The target is an HTH psq-type domain-containing protein from the crab Portunus trituberculatus, or possibly just one domain of it. Its site is mostly helical, combining a glycine-rich turn, aromatic side chains and patches of both charges.

Target sequence: MAPKRPTPSTPSAAKKRKVLSLAQKMEVIESVEGGVGWTEAAKKFGLHEASVRTIYKARDKIRQSVH

The binder is an antibody Fv with a heavy chain (HC) and a light chain (LC), each numbered sequentially.

Starting design: VH: QVQLVQSGAEVKKPGASVKVSCKASGYTFIFSWINWVRQAPGQGLEWMGNIYLSSGLTNYNEKFKNRVTMTRDTSTSTVYMELSSLRSEDTAVYYCARLRFDTPDYWGQGTLVTVSS VL: DIVMTQSPDSLAVSLGERATINCKSSQSLDPFFDDNNFLTWYQQKPGQPPKLLIYWASTRASGVPDRFSGSGSGTDFTLTISSLQAEDVAVYYCQNLFRVPFTFGGGTKVEIK

Predicted structure:
């Protein structure tokens, strides 16, 4: 069994509206597409799960903006 | 158009290592996960892990975690999969693939690795 | 790990008849609860890499004939070939693309009866 990385959840317990940079949005998309799962991605970035879904659904537009 | 071109077939002895390359051409794949999938003769498909070309971040199947290393070279658009401590049951065709569920996928041609005494 | 279970292991179907392949996942592949399922279907012929047939459980990939369709949601998925052709003789796989490891089903070999 692989050891689980401790995740400090206290600073992100109150998931706040946050303006993410394009680079940060790309990291969210990267995590989801790599197979982390959207709940785990939300925890990793201190986001509401709905925000991860929104970012992911907009991934093509976000990729175009990075070009 | 995207092409994934893999290195040639290899014959190895038990205990050795193999490193298979996968070169992407025709598309900038820096924002892509490249997956490695193997298939033993007459058997099904087995996912080994993936690597994100931009960051080099990896996810490995726990079955292979202590024996597999995936690396990349962004300047040549190439990813590598190295499998160490080879056993006869590692004889398989090894594929690299760009798997996305909202665009066409791309598969390399496969690399046969034969492990025999 | 998400276990992908395909049935049957092999299937013999007469030309022009319907072939039905089932795939069950041990966890839901619809994480957004909006009927977007992280499930793909592949066709593989001997000596070739797998070929994408269906993604998002039901969307046909470009160039895939209309006789191929995918259905199902959550944990239960079906690939249907409505009128089997000679060129459809192959092994078919489902794959979880929701969460690593990106596991495959065991495969279903389709043959002409």
């Amino acid at each position: 069994m692989a050891p689980k990385r401790p995740t400090p959840s206290t600073p992100s317990a109150a998931k706040k509206r946050k303006v993410l940079s394009l680079a940060q949005k790309m990291e969210v998309i990267e995590s989801v597409e790599g197979g982390v799962g959207w709940t785990e991605a939300a925890k990793k970035f201190g986001l509401h799960e709905a925000s991860v879904r929104t970012i992911y659904k907009a991934r093509d537009k976000i990729r175009q903006s990075v070009h | 158009q995207v092409q994934l071109v893999q290195s040639g077939a290899e014959v190895k002895k038990p205990g050795a290592s193999v490193k298979v390359s996968c070169k992407a051409s025709g598309y900038t794949f820096i924002f892509s996960w490249i997956n490695w999938v193997r298939q033993a003769p007459g058997q099904g498909l087995e996912w080994m892990g993936n690597i994100y070309l931009s960051s080099g971040l990896t996810n490995y199947n726990e079955k292979f975690k202590n024996r597999v290393t995936m690396t990349r070279d962004t300047s040549t658009s190439t990813v590598y999969m190295e499998l160490s401590s080879l056993r006869s049951e590692d004889t398989a065709v090894y594929y690299c693939a760009r798997l996305r569920f909202d665009t066409p996928d791309y598969w390399g041609q496969g690399t046969l690795v034969t492990v025999s005494s | 790990d998400i276990v992908m279970t395909q049935s049957p292991d092999s299937l013999a179907v007469s030309l022009g008849e319907r072939a039905t392949i089932n795939c069950k996942s041990s966890q839901s592949l619809d994480p957004f609860f909006d009927d977007n399922n992280f499930l793909t279907w592949y066709q593989q012929k001997p000596g070739q890499p797998p070929k994408l047939l269906i993604y998002w459980a039901s969307t046909r990939a470009s160039g895939v004939p209309d006789r191929f369709s995918g259905s199902g949601s959550g944990t239960d998925f079906t690939l249907t070939i409505s009128s089997l052709q000679a060129e459809d003789v192959a092994v078919y796989y489902c794959q979880n693309l929701f969460r690593v490891p990106f596991t495959f089903g065991g495969g279903t070999k389709v043959e002409i009866k």

None of these binders was made or tested, so every structure and outcome is a prediction.

At the start, the HC meets target E30, E33 and G34. LC CDR-L3 lies against the turn at target G34 and G35, while CDR-L1 faces target W38, R53, Y56 and K57.

Round 1 combines HC W33→R in CDR-H1 with HC N50→S in CDR-H2. The tryptophan rests on target E30, E33 and G34 and hydrogen bonds to the E30 backbone, while the asparagine bonds to the G34 backbone. Predicted affinity falls sharply, and the model cannot place the binder reliably. Arginine might seem to suit the glutamates, but the pair probably gives up too much shape and backbone bonding.

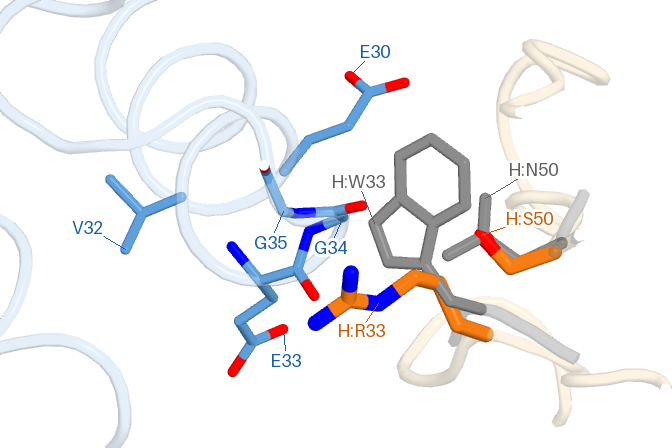
HC W33→R and N50→S are overlaid on the earlier pose near target E30, E33 and G34, with old side chains gray, new ones orange and target residues blue. Throughout, dashed lines are the polar contacts of just the one model drawn; some don't hold up in repeat predictions, and the text doesn't count them.

Round 2 makes HC F101→I in CDR-H3, where the ring lies against target Y56. Predicted affinity rises, making this the best design so far. Isoleucine only grazes Y56, but neighboring HC R100 now packs against target E33. A smaller side chain may let the loop settle better.

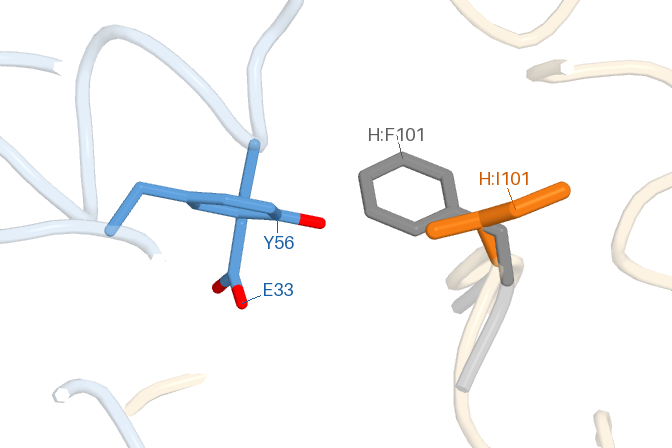
HC F101→I is shown with target E33 and Y56.

Round 3 pairs HC N59→R in CDR-H2 with LC F38→D in CDR-L1. The asparagine hydrogen bonds to the target G34 backbone, and the phenylalanine contacts target W38 and Y56. The result is a steep fall in predicted affinity, with no dependable pose. Crowding the turn or putting a charge between aromatic rings could each be responsible.

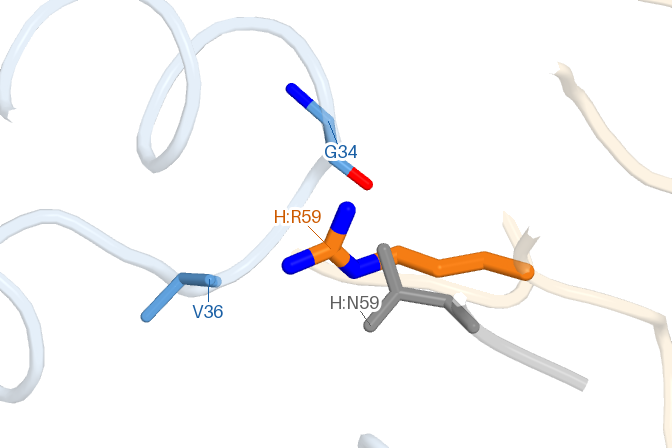
HC N59→R is shown with target G34 and V36.

In round 4, HC N50→F replaces a hydrogen bond partner of target G34, and LC F98→L replaces a CDR-L3 ring resting on target W38. Predicted affinity falls far, and the binding geometry is uncertain. Phenylalanine cannot make the asparagine's bond and leucine offers no flat face, though their effects cannot be separated.

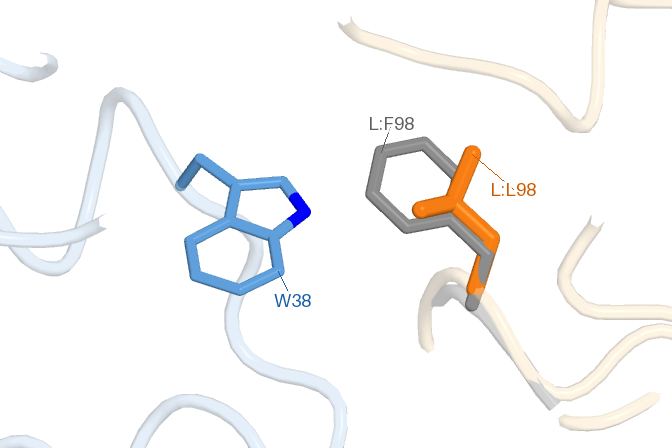
LC F98→L is overlaid on the earlier pose beside target W38.

Round 5 tries HC Y52→E, at a CDR-H2 residue touching target E30, with LC D34→W, at a CDR-L1 residue salt-bridged to target K57. Predicted affinity falls heavily, and no convincing complex emerges. The pair likely sets acid against acid while removing a favorable charge pair.

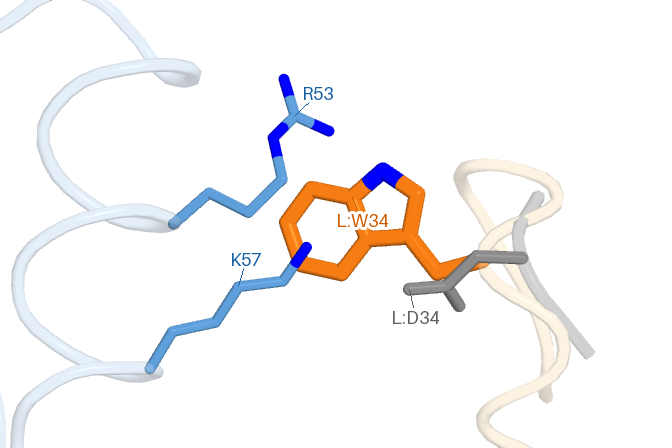
LC D34→W is overlaid on the earlier pose near target R53 and K57.

Round 6 enlarges two CDR-L1 residues with LC P31→L and F32→W. Both originals touch target W38, and the phenylalanine also reaches R53 and Y56. Here predicted affinity falls. Leucine keeps W38, and tryptophan keeps W38 and R53 but loses Y56. Although LC D34 gains a salt bridge to target R53, the added bulk may fit the loop poorly.

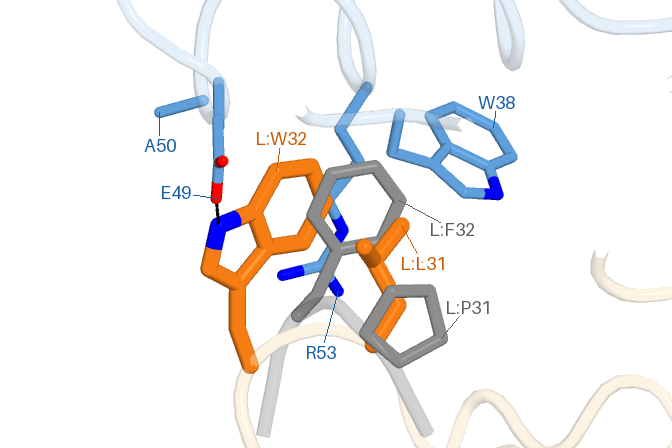
LC P31→L and F32→W are shown near target W38 and R53, with the old binder overlaid on the new pose.

Round 7 brings HC Y52→L together with LC R99→K in CDR-L3. The tyrosine sits on target E30, and the arginine now only brushes target G35, V36 and G37. Predicted affinity rises, and both swaps are carried forward. Leucine retains E30, lysine packs against G37, and LC D34 bridges to target R53. Slimmer side chains may sit more comfortably here, but neither swap can take sole credit.

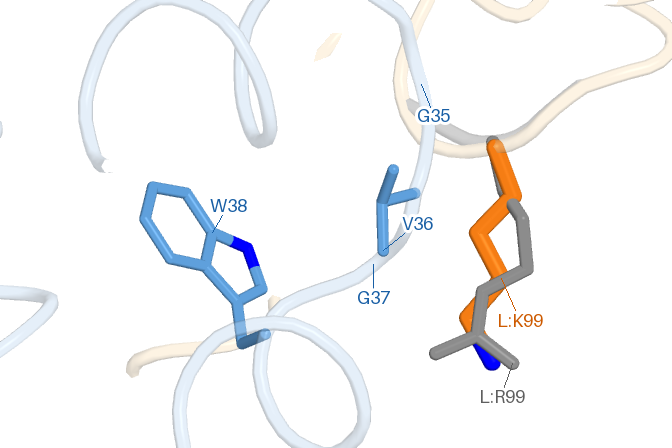
LC R99→K is shown beside target G35, V36, G37 and W38.

Round 8 makes LC F32→N and F33→V in CDR-L1. The first ring touches target W38 and R53, while the second lies away from the site, skimming target K4 and R5. With a rise in predicted affinity, this becomes the best design so far. Asparagine stays on R53, valine packs against W38, R53 and K57, and the LC P31 backbone hydrogen bonds to R53. Shedding the rings seems to let the loop reseat, outweighing the loss of the LC D34 bridge to R53 and the HC F31 contact with target M26.

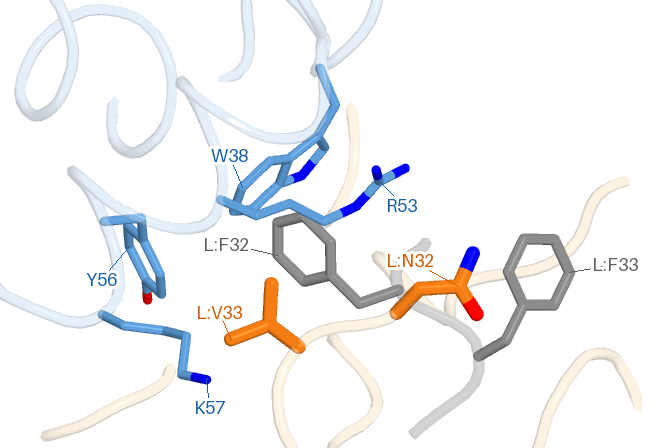
LC F32→N and F33→V are shown with target W38, R53, Y56 and K57, the old binder overlaid on the new pose.

Round 9 tests LC V100→H in CDR-L3. The valine rests on target G35, and their backbones share a hydrogen bond. Predicted affinity falls substantially. Histidine still touches G35 but bonds to the G34 backbone instead. Contacts appear elsewhere, yet LC N32 leaves target R53 and LC K99 leaves G37, suggesting that the larger ring displaces the binder.

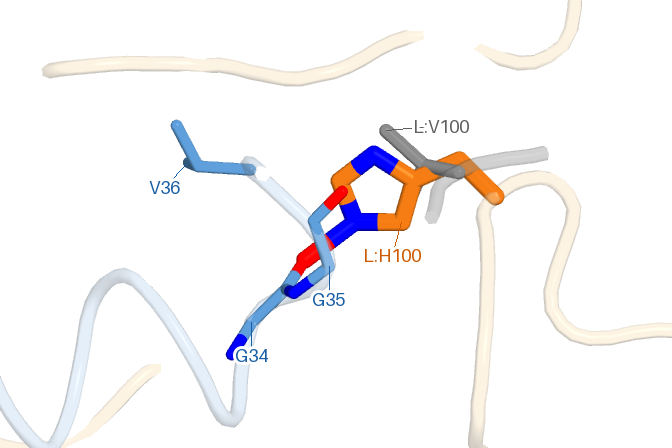
LC V100→H is shown against target G34, G35 and V36.

Round 10 combines HC F31→N in CDR-H1 with LC F38→Y. The HC ring now touches target H67, and the LC ring contacts W38 and Y56. The pair brings a fall in predicted affinity. Asparagine makes only glancing contacts, and tyrosine keeps W38 but loses Y56. LC N32 also loses target R53, and LC K99 loses both G37 and a salt bridge to E40, so the disturbance appears to spread.

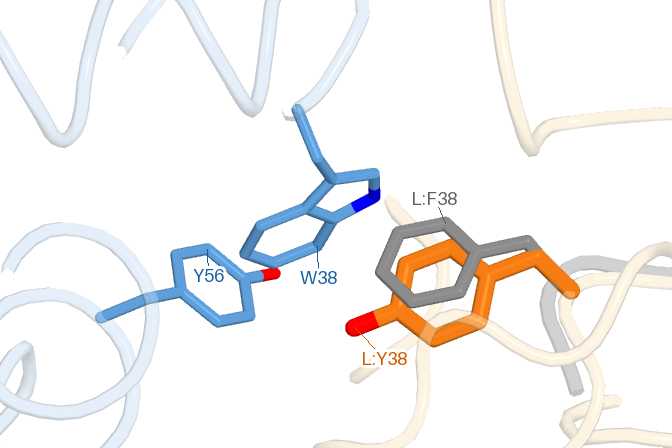
LC F38→Y is shown with target W38 and Y56.

Round 11 introduces HC R100→Y and LC V100→Y. The CDR-H3 arginine packs on target E33, close to the like-charged R63, and the valine holds target G35. Predicted affinity falls steeply, leaving the pose unresolved. Any relief of repulsion may be outweighed by losing a positive charge near E33 or by crowding the turn.

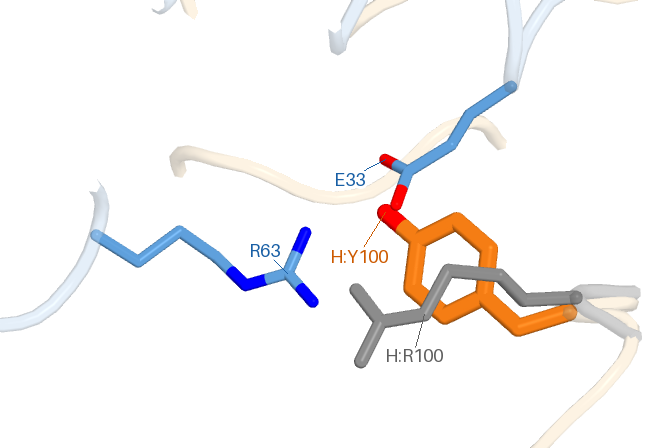
HC R100→Y is overlaid on the earlier pose near target E33 and R63.

Round 12 takes LC F38→Y alone, adding a hydroxyl to the ring that touches target W38 and Y56. The fall in predicted affinity is large. Y56 is lost again, as are the LC N32 contact with R53 and the LC K99 contact with G37. The position seems to have little room for a polar addition. This swap could account for round 10, though the contacts do not explain why that pair fared less badly.

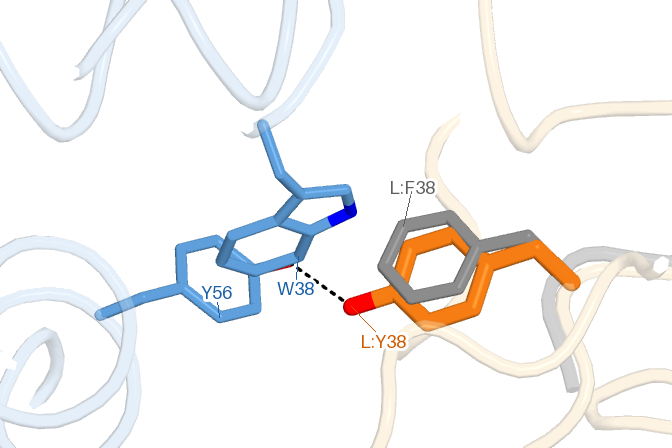
The single swap LC F38→Y is shown with target W38 and Y56.

Round 13 makes LC P31→A, where proline touches target W38 and bonds to R53 through its backbone. Predicted affinity holds about level, and proline stays. Alanine preserves both interactions, and LC V33 gains target Y56, so the proline ring itself appears dispensable.

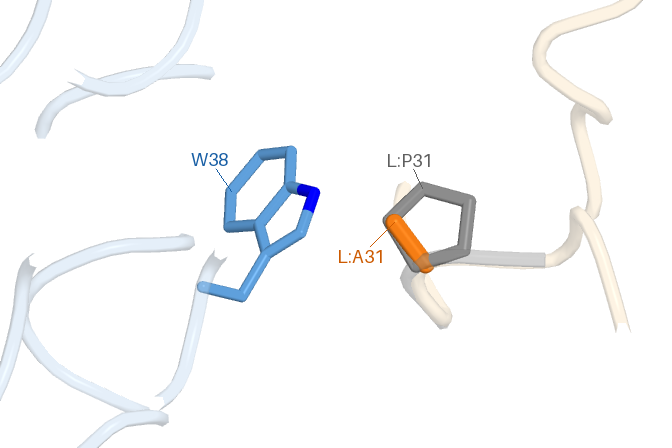
LC P31→A is shown beside target W38.

Round 14 trims a residue lying against target R53 with LC N32→A. Predicted affinity is essentially unchanged, and asparagine is retained. Alanine hardly reaches R53, which suggests that this side-chain contact contributes little.

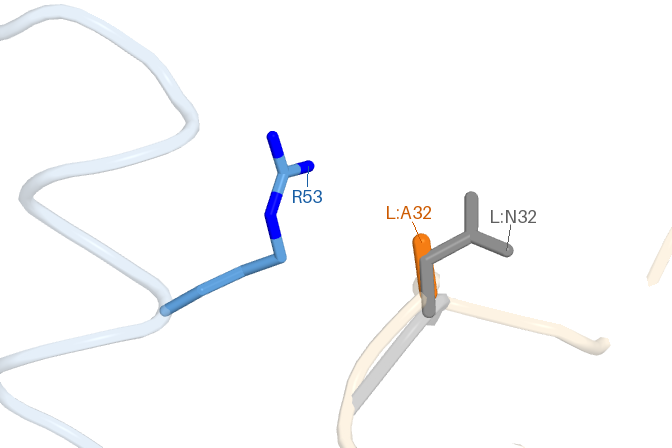
LC N32→A is shown beside target R53.

Round 15 tries LC D34→W by itself, replacing the salt bridge partner of target K57. A large fall in predicted affinity follows. Tryptophan finds target W38, E49 and R53, but LC P31 and N32 lose their hold on R53, and LC V33 leaves K57. The new packing apparently cannot repay the lost charge pair and disturbed loop.

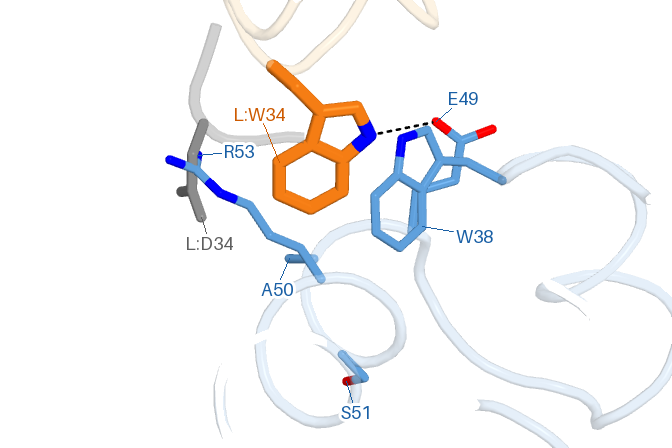
LC D34→W is shown near target W38, E49 and R53, with the old binder overlaid on the new pose.

Round 16 pairs LC N32→D, beside target R53, with LC F38→M, beside target W38 and Y56. Predicted affinity falls a long way. Aspartate touches R53 without forming a salt bridge, methionine keeps only W38, and LC K99 loses target G37 and E40. The missing Y56 contact echoes the tyrosine swap and makes position 38 a suspect, though aspartate may contribute.

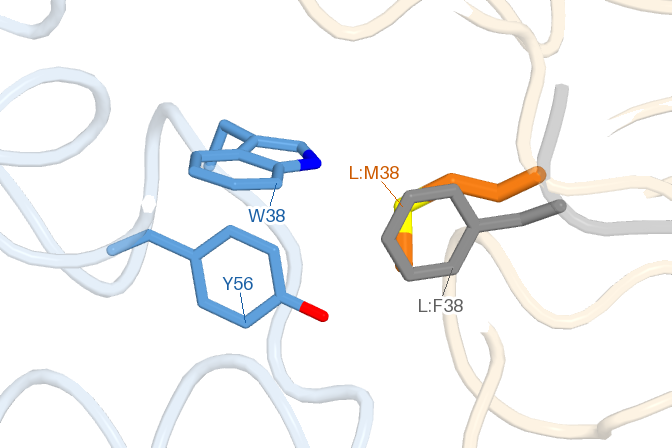
LC F38→M is shown with target W38 and Y56.

Round 17 makes LC P31→W, at the proline that packs on target W38 and bonds to R53. Predicted affinity falls sharply. Tryptophan reaches W38 and Y56, but the backbone bond disappears, LC F38 loses W38, LC N32 loses R53, and HC F31 loses target H67. Since alanine is tolerated here, excess bulk is the likely cause.

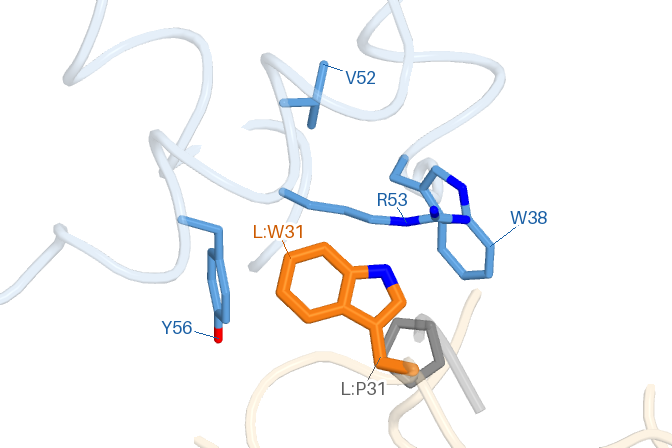
LC P31→W is shown with target W38, V52, R53 and Y56.

The best design overall is the one from round 8, carrying HC Y52→L and F101→I with LC F32→N, F33→V and R99→K. Its predicted affinity is far above that of the start, and its interface is modelled with confidence.

Final design: VH: QVQLVQSGAEVKKPGASVKVSCKASGYTFIFSWINWVRQAPGQGLEWMGNILLSSGLTNYNEKFKNRVTMTRDTSTSTVYMELSSLRSEDTAVYYCARLRIDTPDYWGQGTLVTVSS VL: DIVMTQSPDSLAVSLGERATINCKSSQSLDPNVDDNNFLTWYQQKPGQPPKLLIYWASTRASGVPDRFSGSGSGTDFTLTISSLQAEDVAVYYCQNLFKVPFTFGGGTKVEIK

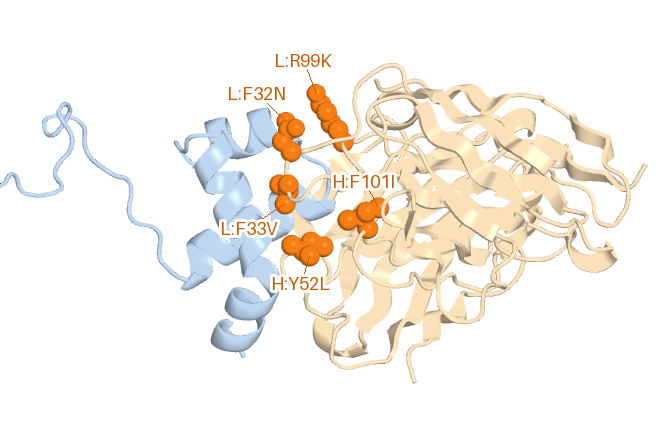
The final complex shows the target in pale blue, the binder in pale orange and the side chains that differ from the start as orange spheres.

The predictions favor a close fit around the target's glycine turn. HC W33 bonds to the E30 backbone, HC N50 and N59 to the G34 backbone, and compact LC V100 to G35, with LC F102 packed alongside. The evidence for keeping those HC residues comes only from paired swaps.

Around target W38 and Y56, the predictions favor phenylalanine at LC 38, retaining the ring at LC 98, and small residues at LC 31 to 33. Moderate aliphatic side chains suit HC 52 and 101. Charges pair LC D34 with target K57, LC K99 with E40, and HC D102 with R59 and R63, although HC 102 was never varied.

The changes to avoid are large rings at LC 31, 34 or 100, even an added hydroxyl at LC 38, and swaps that trade backbone hydrogen bonds for extra bulk.